Mutating an antibody Fv against a DUF2285 domain-containing protein

The starting design was an antibody Fv that sat across a largely helical surface of a DUF2285 domain-containing protein from Sphingomonadales. All structures and binding effects described here were computed, and none was measured.

Target, possibly one domain of the full protein: MIAVERRAPEGDVVVDYDRRHLTLYAALLAAADAGRAWQDAATSLMRLDVTERDAEACWRSHLERARWIVGDGLGIAIDAFNARRPEIKVE

Starting design: VH: EVQLVQSGAEVKKPGESLKISCKGSGYTDTDQGIGWVRQMPGKGLEWMGDIYLSNSNTYYSEKFKVQVTISADKSISTAYLQWSSLKASDTAMYYCARADEDGPYALDYWGQGTLVTVSS VL: DIVMTQTPLSLSVTPGQPASISCRSSQSLSEALFARLLHWYLQKPGQSPQLLIYELSKRFEGVPDRFSGSGSGTDFTLKISRVEAEDVGVYYCMQNFYFFFTFGQGTKVEIK

Computed backbone of the complex, before any changes:
Amino acid sequence: MIAVERRAPEGDVVVDYDRRHLTLYAALLAAADAGRAWQDAATSLMRLDVTERDAEACWRSHLERARWIVGDGLGIAIDAFNARRPEIKVE
Amino acid sequence: EVQLVQSGAEVKKPGESLKISCKGSGYTDTDQGIGWVRQMPGKGLEWMGDIYLSNSNTYYSEKFKVQVTISADKSISTAYLQWSSLKASDTAMYYCARADEDGPYALDYWGQGTLVTVSS
Amino acid sequence: DIVMTQTPLSLSVTPGQPASISCRSSQSLSEALFARLLHWYLQKPGQSPQLLIYELSKRFEGVPDRFSGSGSGTDFTLKISRVEAEDVGVYYCMQNFYFFFTFGQGTKVEIK
């Protein structure tokens, strides 16, 4: 898993960060559905130090992003993930 | 062209240490992962763990997390799989494969395999 | 941990006939988007595994269009519309939608 930023992306556009963290979003949703404590999910899935002041906000922002991706943002996400990578132009 | 070239076959005795390698070429190593997969004789594929070269983040299957160490040297695009004390049950084929994080999240290119034989 | 269960474990097919391999996950990701974290591999006799189908249904480079993948929820299927001699080998599904990769047990396809 590539690096986790302090906050997940915001807004109504799926960005490259979302594409790169799709498997993290799936894992966070599954942990929440299973009733796992945020400290456990943040440590095991995000490698956060839960004693740091910012850790809960980091976890929450990513979980909320994951919920948007599968909820209100689902149509946008499907379109974005169905798009092919731009062709590299050869000059 | 993407290539993963693994170190050669090994014949070892129980209790010996071993470090095998997987060298990648033909791609940038940023945001790329190298996974290790075991195949015991006549058996299926088992994911052991992976390492992401950009940040050295390493992830282990629960089954293997205390049995092996996965490491990398980013400067030579090489990942390693290491045992501190081999057992006869470690006899298997070991593959490395690239985990492409920009697309399918699949193991898209595979090395040729390293056969490890551990016997008395 | 997620267990991926394949059926059948062995399949003997007359050349030119269709084949179908099922893969079931022990836990559902209820969202259609996450089915894209399901992939299929073929290991031909004496060879390394090779990626066959990625992101549920996309054929990897060089894979013939007689191969197709589909599924949702817990149930995923690989189909070969007309089996050829070169298709012999062991087929594996793989998932990474719980952060870690998990292979099915494999389905051996033989020509009879």

Numbering is sequential along each chain rather than by an antibody scheme, and residues without a chain label belong to the target. Light-chain Leu33 and Phe34 in CDR-L1 covered a hydrophobic patch that included Leu22, Val70 and Phe81. CDR-H2 lay against Met1 and Arg47, while heavy-chain Tyr105 in CDR-H3 hydrogen-bonded to the backbone of Arg19 and Arg20. A script chose the mutations, and each step was built on and compared with the best design so far, the incumbent.

Step 1 was heavy-chain P104L, at a CDR-H3 proline with no lasting target contact. Predicted affinity increased greatly, and the variant became the incumbent. The leucine nestled against Arg19, Leu22 and Phe81, probably burying hydrophobic surface that proline had left open. Light-chain Glu55 also gained a salt bridge to Arg19, although light-chain Lys58 now sat near that same positive charge.

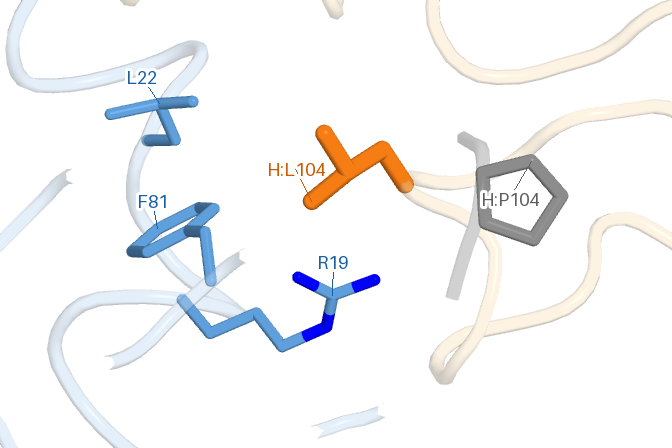
Heavy-chain P104L with Arg19, Leu22 and Phe81, showing the old side chain in gray, the new one in orange and target residues in blue. The close-ups each come from a single predicted structure, whose polar contacts are dashed; some don't hold up in repeat predictions, and the text doesn't count them.

Step 2 combined heavy-chain Y59F and L104Y with light-chain R36A. The tyrosine had touched Met1 and Arg47, the leucine Arg19, Leu22 and Phe81, and the arginine Phe81 and Asn82. The variant scored far below the incumbent. It could not be placed reliably on the target, so lost hydrogen bonds and crowding by the new tyrosine are only possible explanations.

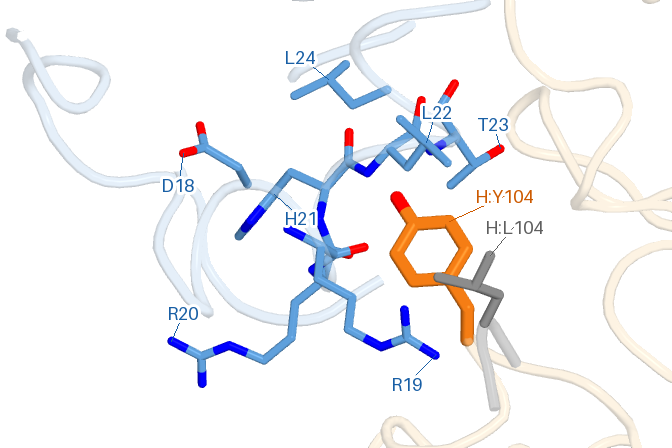
Heavy-chain L104Y laid onto the earlier pose, with target residues Asp18 through Leu24.

Step 3 made heavy-chain T58Q and Y59E and light-chain E31L. The threonine had a backbone hydrogen bond to Arg47, the tyrosine lay against Met1 and Arg47, and the glutamate touched Val70. Predicted binding was reduced. The glutamine and leucine kept their predecessors' contacts, while heavy-chain Glu59 formed a salt bridge with Arg47 but gave up Met1. The charge pair may not have repaid the lost aromatic packing.

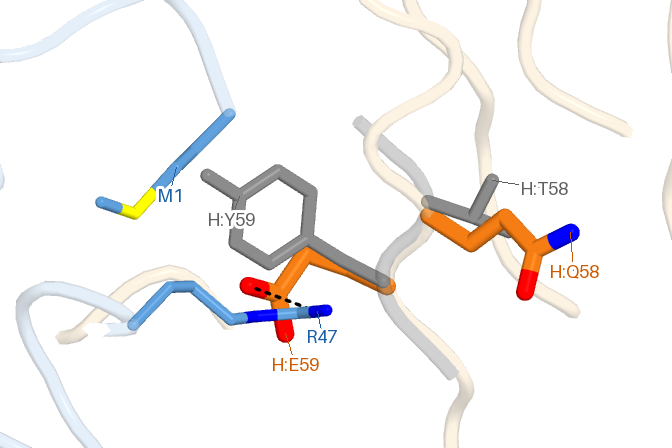
Heavy-chain Y59E and T58Q with Met1 and Arg47.

Step 4, light-chain N96Y, replaced a CDR-L3 asparagine that had a backbone hydrogen bond to Thr23. It was computed to be strongly unfavorable. No dependable binding arrangement emerged, perhaps because there was too little room for a ring.

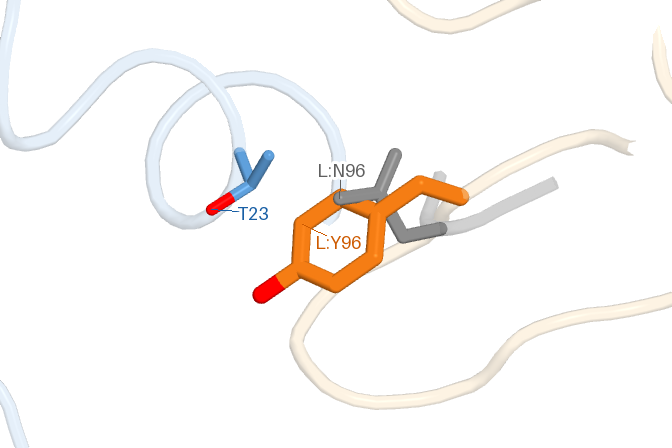
Light-chain N96Y beside Thr23.

In step 5, heavy-chain L104I swapped the leucine on Arg19, Leu22 and Phe81 for its isomer. Predicted affinity decreased sharply. Isoleucine held no consistent contact, and backbone hydrogen bonds to Arg19 and Thr23 disappeared elsewhere. The two side chains are similarly hydrophobic, so branching next to the backbone probably spoiled the fit.

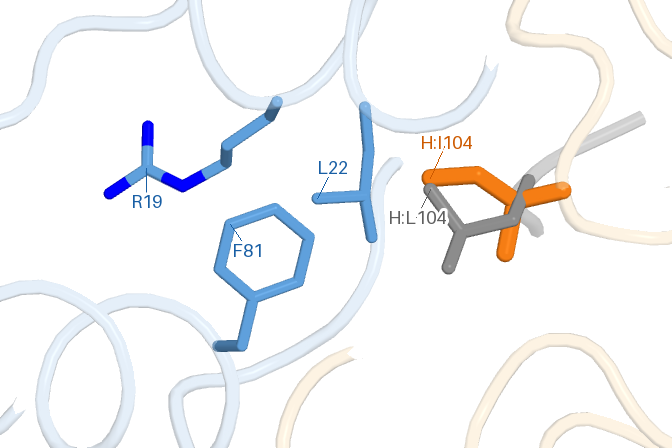
Heavy-chain L104I with Arg19, Leu22 and Phe81.

Step 6 brought light-chain L33I, E55W and F97Y. The leucine had touched Leu22, Ala77, Ile78 and Phe81, the glutamate had paired with Arg19, and the phenylalanine had a backbone hydrogen bond to Thr23. The variant underperformed badly in silico. Isoleucine added Ile69 and Leu74, tryptophan reached Leu22, Phe81 and Asn82, and tyrosine met Ala26. Losing the salt bridge and backbone bond may have outweighed these gains.

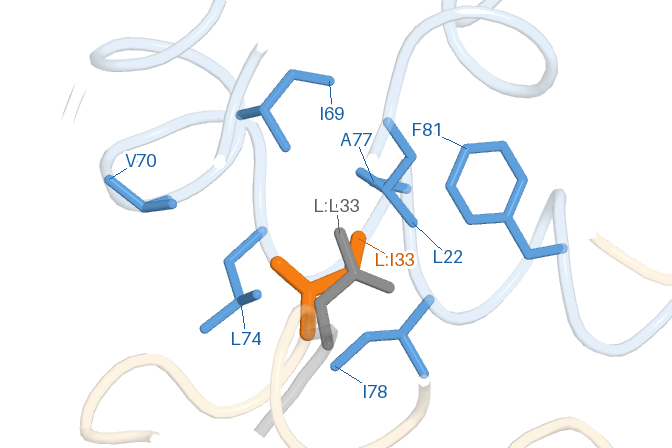
Light-chain L33I with Leu22, Ile69, Leu74, Ala77, Ile78 and Phe81.

Step 7 joined heavy-chain Y52F to light-chain F34T and Y98L. The old residues had rested, respectively, on Met1, on Leu22, Ala26, Leu29 and Val70, and on Ala26, Ala27 and Ala30. Predicted binding was greatly reduced, and the complex had no trustworthy geometry. Stripping light-chain Phe34 from the hydrophobic patch is a plausible cause, though it was not isolated.

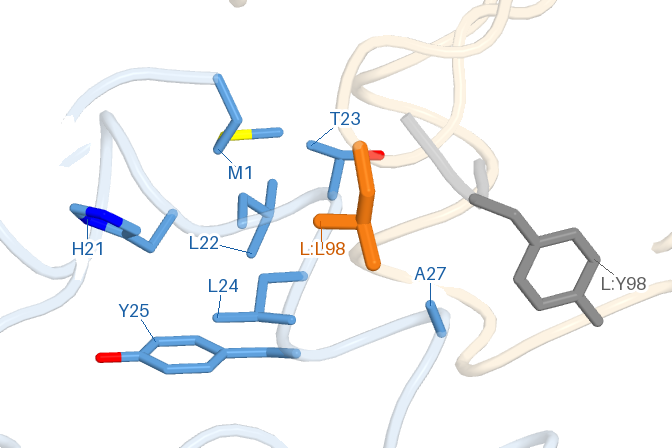
Light-chain Y98L laid onto the earlier pose, with Met1, His21 through Tyr25, and Ala27.

Step 8 tried heavy-chain N57Y and L104V with light-chain L33F. The asparagine had only grazed the target's N-terminus and Arg47, while both leucines touched Leu22 and Phe81. This scored below the incumbent. Tyrosine met Met1 and phenylalanine added Ile69 and Leu74, but valine kept only Leu22, and the Arg19 salt bridge was lost. Valine is short and branches like isoleucine, so it may have fitted poorly.

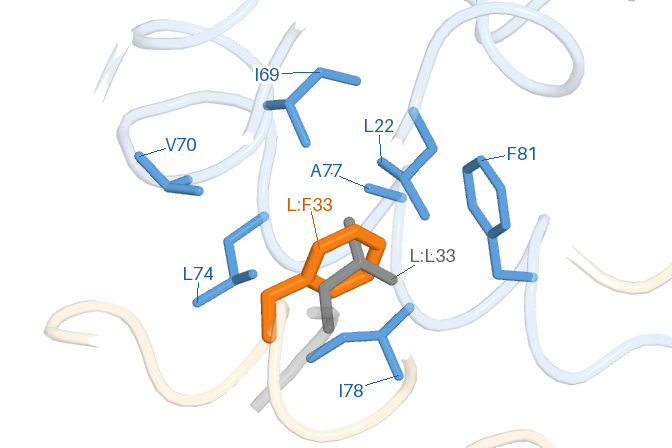
Light-chain L33F with Leu22, Ile69, Leu74, Ala77, Ile78 and Phe81.

Step 9 comprised heavy-chain Y59V and D102G and light-chain L37P. The tyrosine had contacted Met1 and Arg47, the aspartate Arg19 and Arg84, and the leucine Leu22 and Thr23. The set was computed to be highly unfavorable. Its placement was too uncertain to read contacts from, but glycine loosens a backbone and proline restricts it, so either could have disturbed a binding loop.

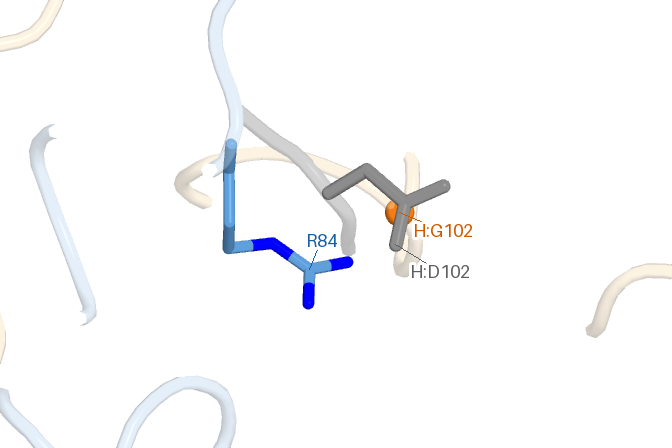
Heavy-chain D102G laid onto the earlier pose, with Arg84.

Step 10 was light-chain E31H alone, at the glutamate resting on Val70. Predicted binding was essentially unchanged, and the incumbent stayed. Histidine made the same contact, suggesting that the negative charge mattered little there.

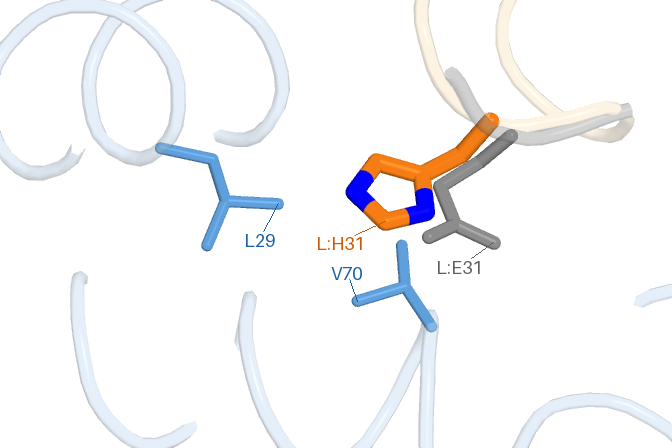
Light-chain E31H with Leu29 and Val70.

Step 11, light-chain N96V, returned to the asparagine with the backbone hydrogen bond to Thr23. The variant outperformed the incumbent in silico and replaced it. Valine packed against Thr23, although that hydrogen bond and another from light-chain Phe99 were lost. Taken with step 4, this suggests room for a compact nonpolar group but not a large ring.

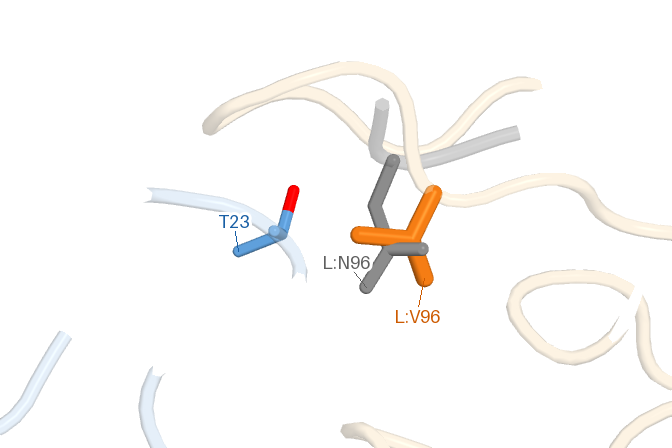
Light-chain N96V beside Thr23.

Step 12 made heavy-chain D102K with light-chain L33G and L37V. The aspartate had bonded to Arg19 and paired with Arg20, the first leucine lay in the hydrophobic patch, and the second touched Thr23. Predicted affinity decreased steeply, with no credible docking arrangement. A lysine facing arginines and a glycine vacating the patch could each have contributed.

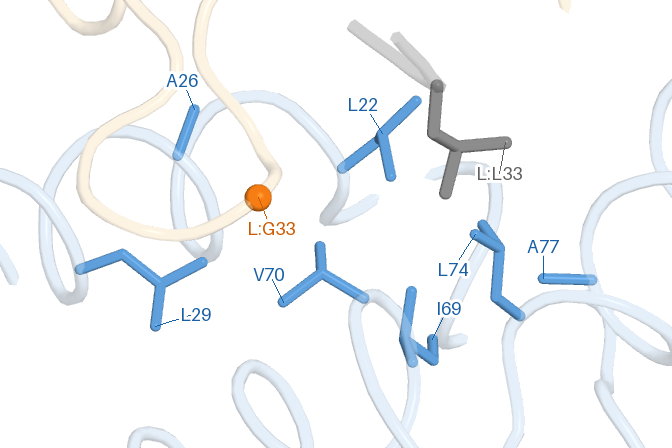
Light-chain L33G laid onto the earlier pose, with Leu22, Ile69, Val70, Leu74 and Ala77.

Step 13 combined heavy-chain N57D with light-chain K58R and Y98E. The asparagine had by now hydrogen-bonded to Met1 and Arg47, the lysine to the Phe81 backbone near Arg19, and the tyrosine contacted Thr23 and Ala27. Predicted binding was improved, and all three were carried forward. Aspartate lay against Met1, arginine added a hydrogen bond to the Arg84 backbone, and glutamate added Leu45. Light-chain Val96 also gained a backbone bond to Thr23. The new bonds may have helped, but no single mutation can be credited.

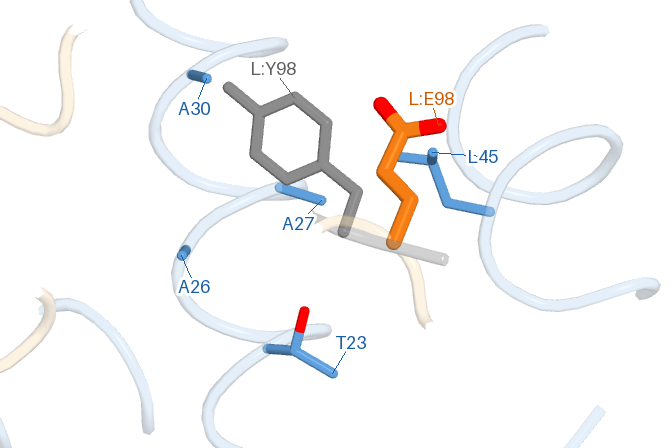
Light-chain Y98E with Thr23, Ala26, Ala27, Ala30 and Leu45.

Step 14 introduced heavy-chain T28L and light-chain E31F and R58T. The threonine had no regular partner, the glutamate touched Val70, and the arginine bonded to the Phe81 and Arg84 backbone. The variant scored about level with the incumbent and was not kept. Phenylalanine added Leu29, while the new leucine and threonine made no stable contact. Extra packing may have offset the lost bonds, or neither mattered much.

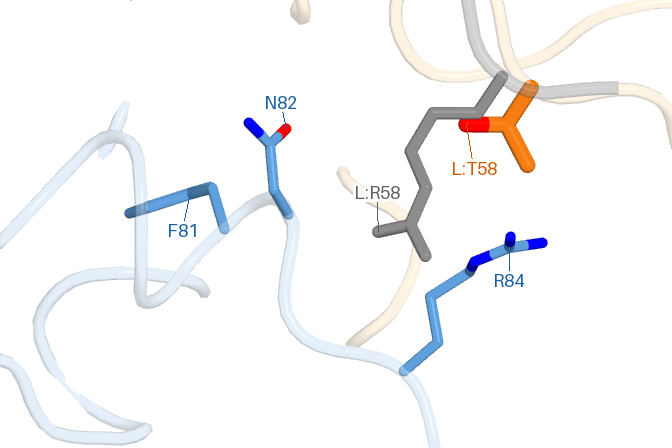
Light-chain R58T with Phe81, Asn82 and Arg84.

Step 15 put heavy-chain T58W together with light-chain E31H and L33I. The threonine now only brushed Arg47, the glutamate touched Val70, and the leucine met Leu22, Ala77 and Phe81. This scored above the incumbent and took its place. Tryptophan made a backbone hydrogen bond to Arg47, histidine kept Val70, and isoleucine traded Leu22 for Ile69 and Leu74. Histidine had been neutral alone, so the other two seem likelier contributors. The isoleucine's presence here also suggests that it was not the main problem in step 6.

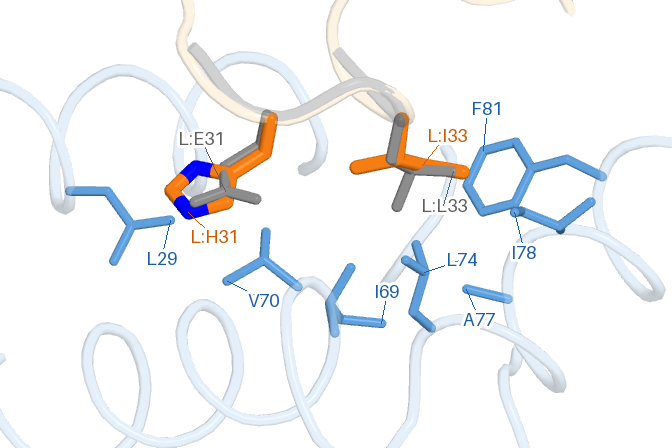
Light-chain L33I and E31H with Leu29, Ile69, Val70, Leu74, Ala77 and Phe81.

Step 16 was heavy-chain D29F, at a CDR-H1 aspartate without a persistent target contact. Predicted affinity decreased. Phenylalanine found no partner either. Heavy-chain Asp57 gained a salt bridge to Arg47, but heavy-chain Asp100 lost its own to Arg84 and heavy-chain Leu104 left Phe81, suggesting an indirect effect on CDR-H3.

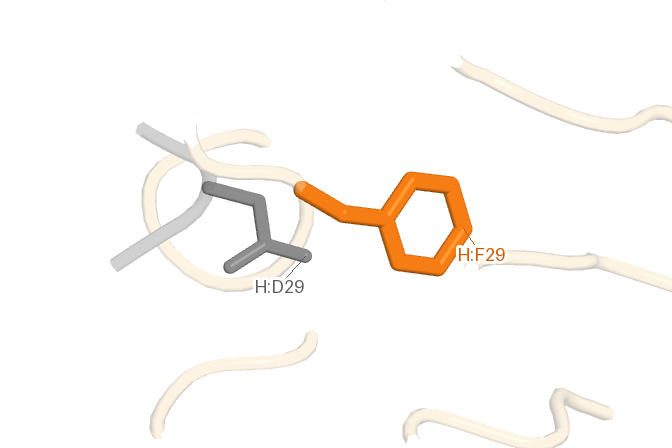
Heavy-chain D29F, with no target residue near enough to draw.

Step 17, heavy-chain E101W, changed a CDR-H3 glutamate lying against Arg20. It underperformed by a wide margin in silico. Tryptophan only skimmed Arg19, and the Fv shifted, with heavy-chain Trp58 and Tyr59 both losing Arg47. The bulky ring probably could not be accommodated in the earlier orientation.

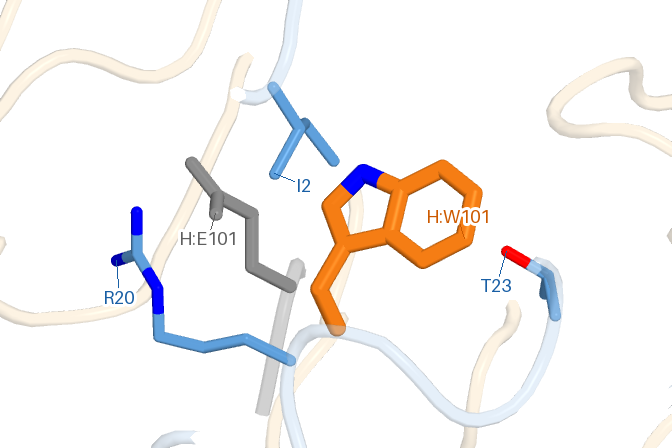
Heavy-chain E101W with Ile2, Arg20 and Thr23.

Step 18, heavy-chain E101P, replaced the same glutamate on Arg20. Predicted binding was about unchanged, so the incumbent remained. Proline kept that contact, and the Arg84 salt bridge passed from heavy-chain Asp100 to heavy-chain Asp102. Size apparently mattered more than charge at the mutated position.

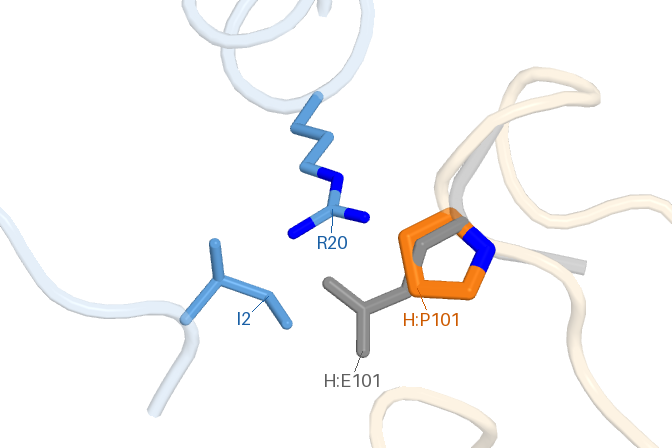
Heavy-chain E101P with Ile2 and Arg20.

The best design overall came from step 15. It carried heavy-chain N57D, T58W and P104L and light-chain E31H, L33I, K58R, N96V and Y98E. It scored far above the starting design, and its interface was predicted with confidence.

Final design: VH: EVQLVQSGAEVKKPGESLKISCKGSGYTDTDQGIGWVRQMPGKGLEWMGDIYLSNSDWYYSEKFKVQVTISADKSISTAYLQWSSLKASDTAMYYCARADEDGLYALDYWGQGTLVTVSS VL: DIVMTQTPLSLSVTPGQPASISCRSSQSLSHAIFARLLHWYLQKPGQSPQLLIYELSRRFEGVPDRFSGSGSGTDFTLKISRVEAEDVGVYYCMQVFEFFFTFGQGTKVEIK

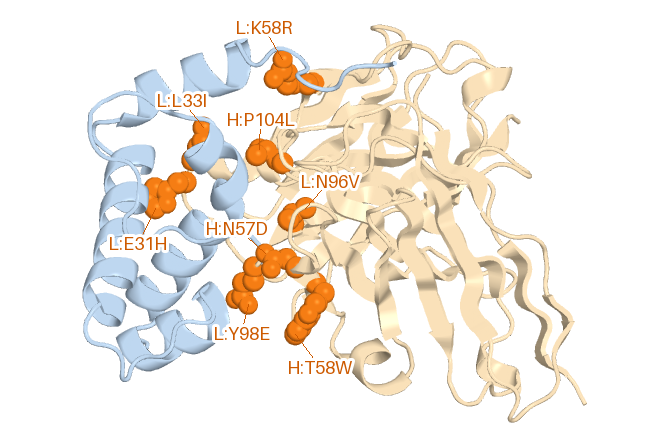
The whole final complex, with the target pale blue, the binder pale orange and side chains that differ from the start as orange spheres.

Against this target, the predictions favored well-fitted hydrophobic cover around Leu22 and Phe81. The clearest preferences were leucine at heavy-chain 104 and a compact valine at light-chain 96 against Thr23. Light-chain Ile33 and Phe34 covered the adjoining patch, and heavy-chain Tyr59 offered an aromatic face to the N-terminus and Arg47, though these positions were only mutated in combinations. Around that core, the favored design met the target's arginines with acids, pairing light-chain Glu55 with Arg19, heavy-chain Asp102 with Arg20 and heavy-chain Asp100 with Arg84.

The predictions tolerated losing the charge at light-chain 31 and heavy-chain 101. They disfavored isoleucine at heavy-chain 104, large rings at light-chain 96 and heavy-chain 29 and 101, and combinations that shrank the CDR-L1 hydrophobic side chains or gave up the Arg19 salt bridge.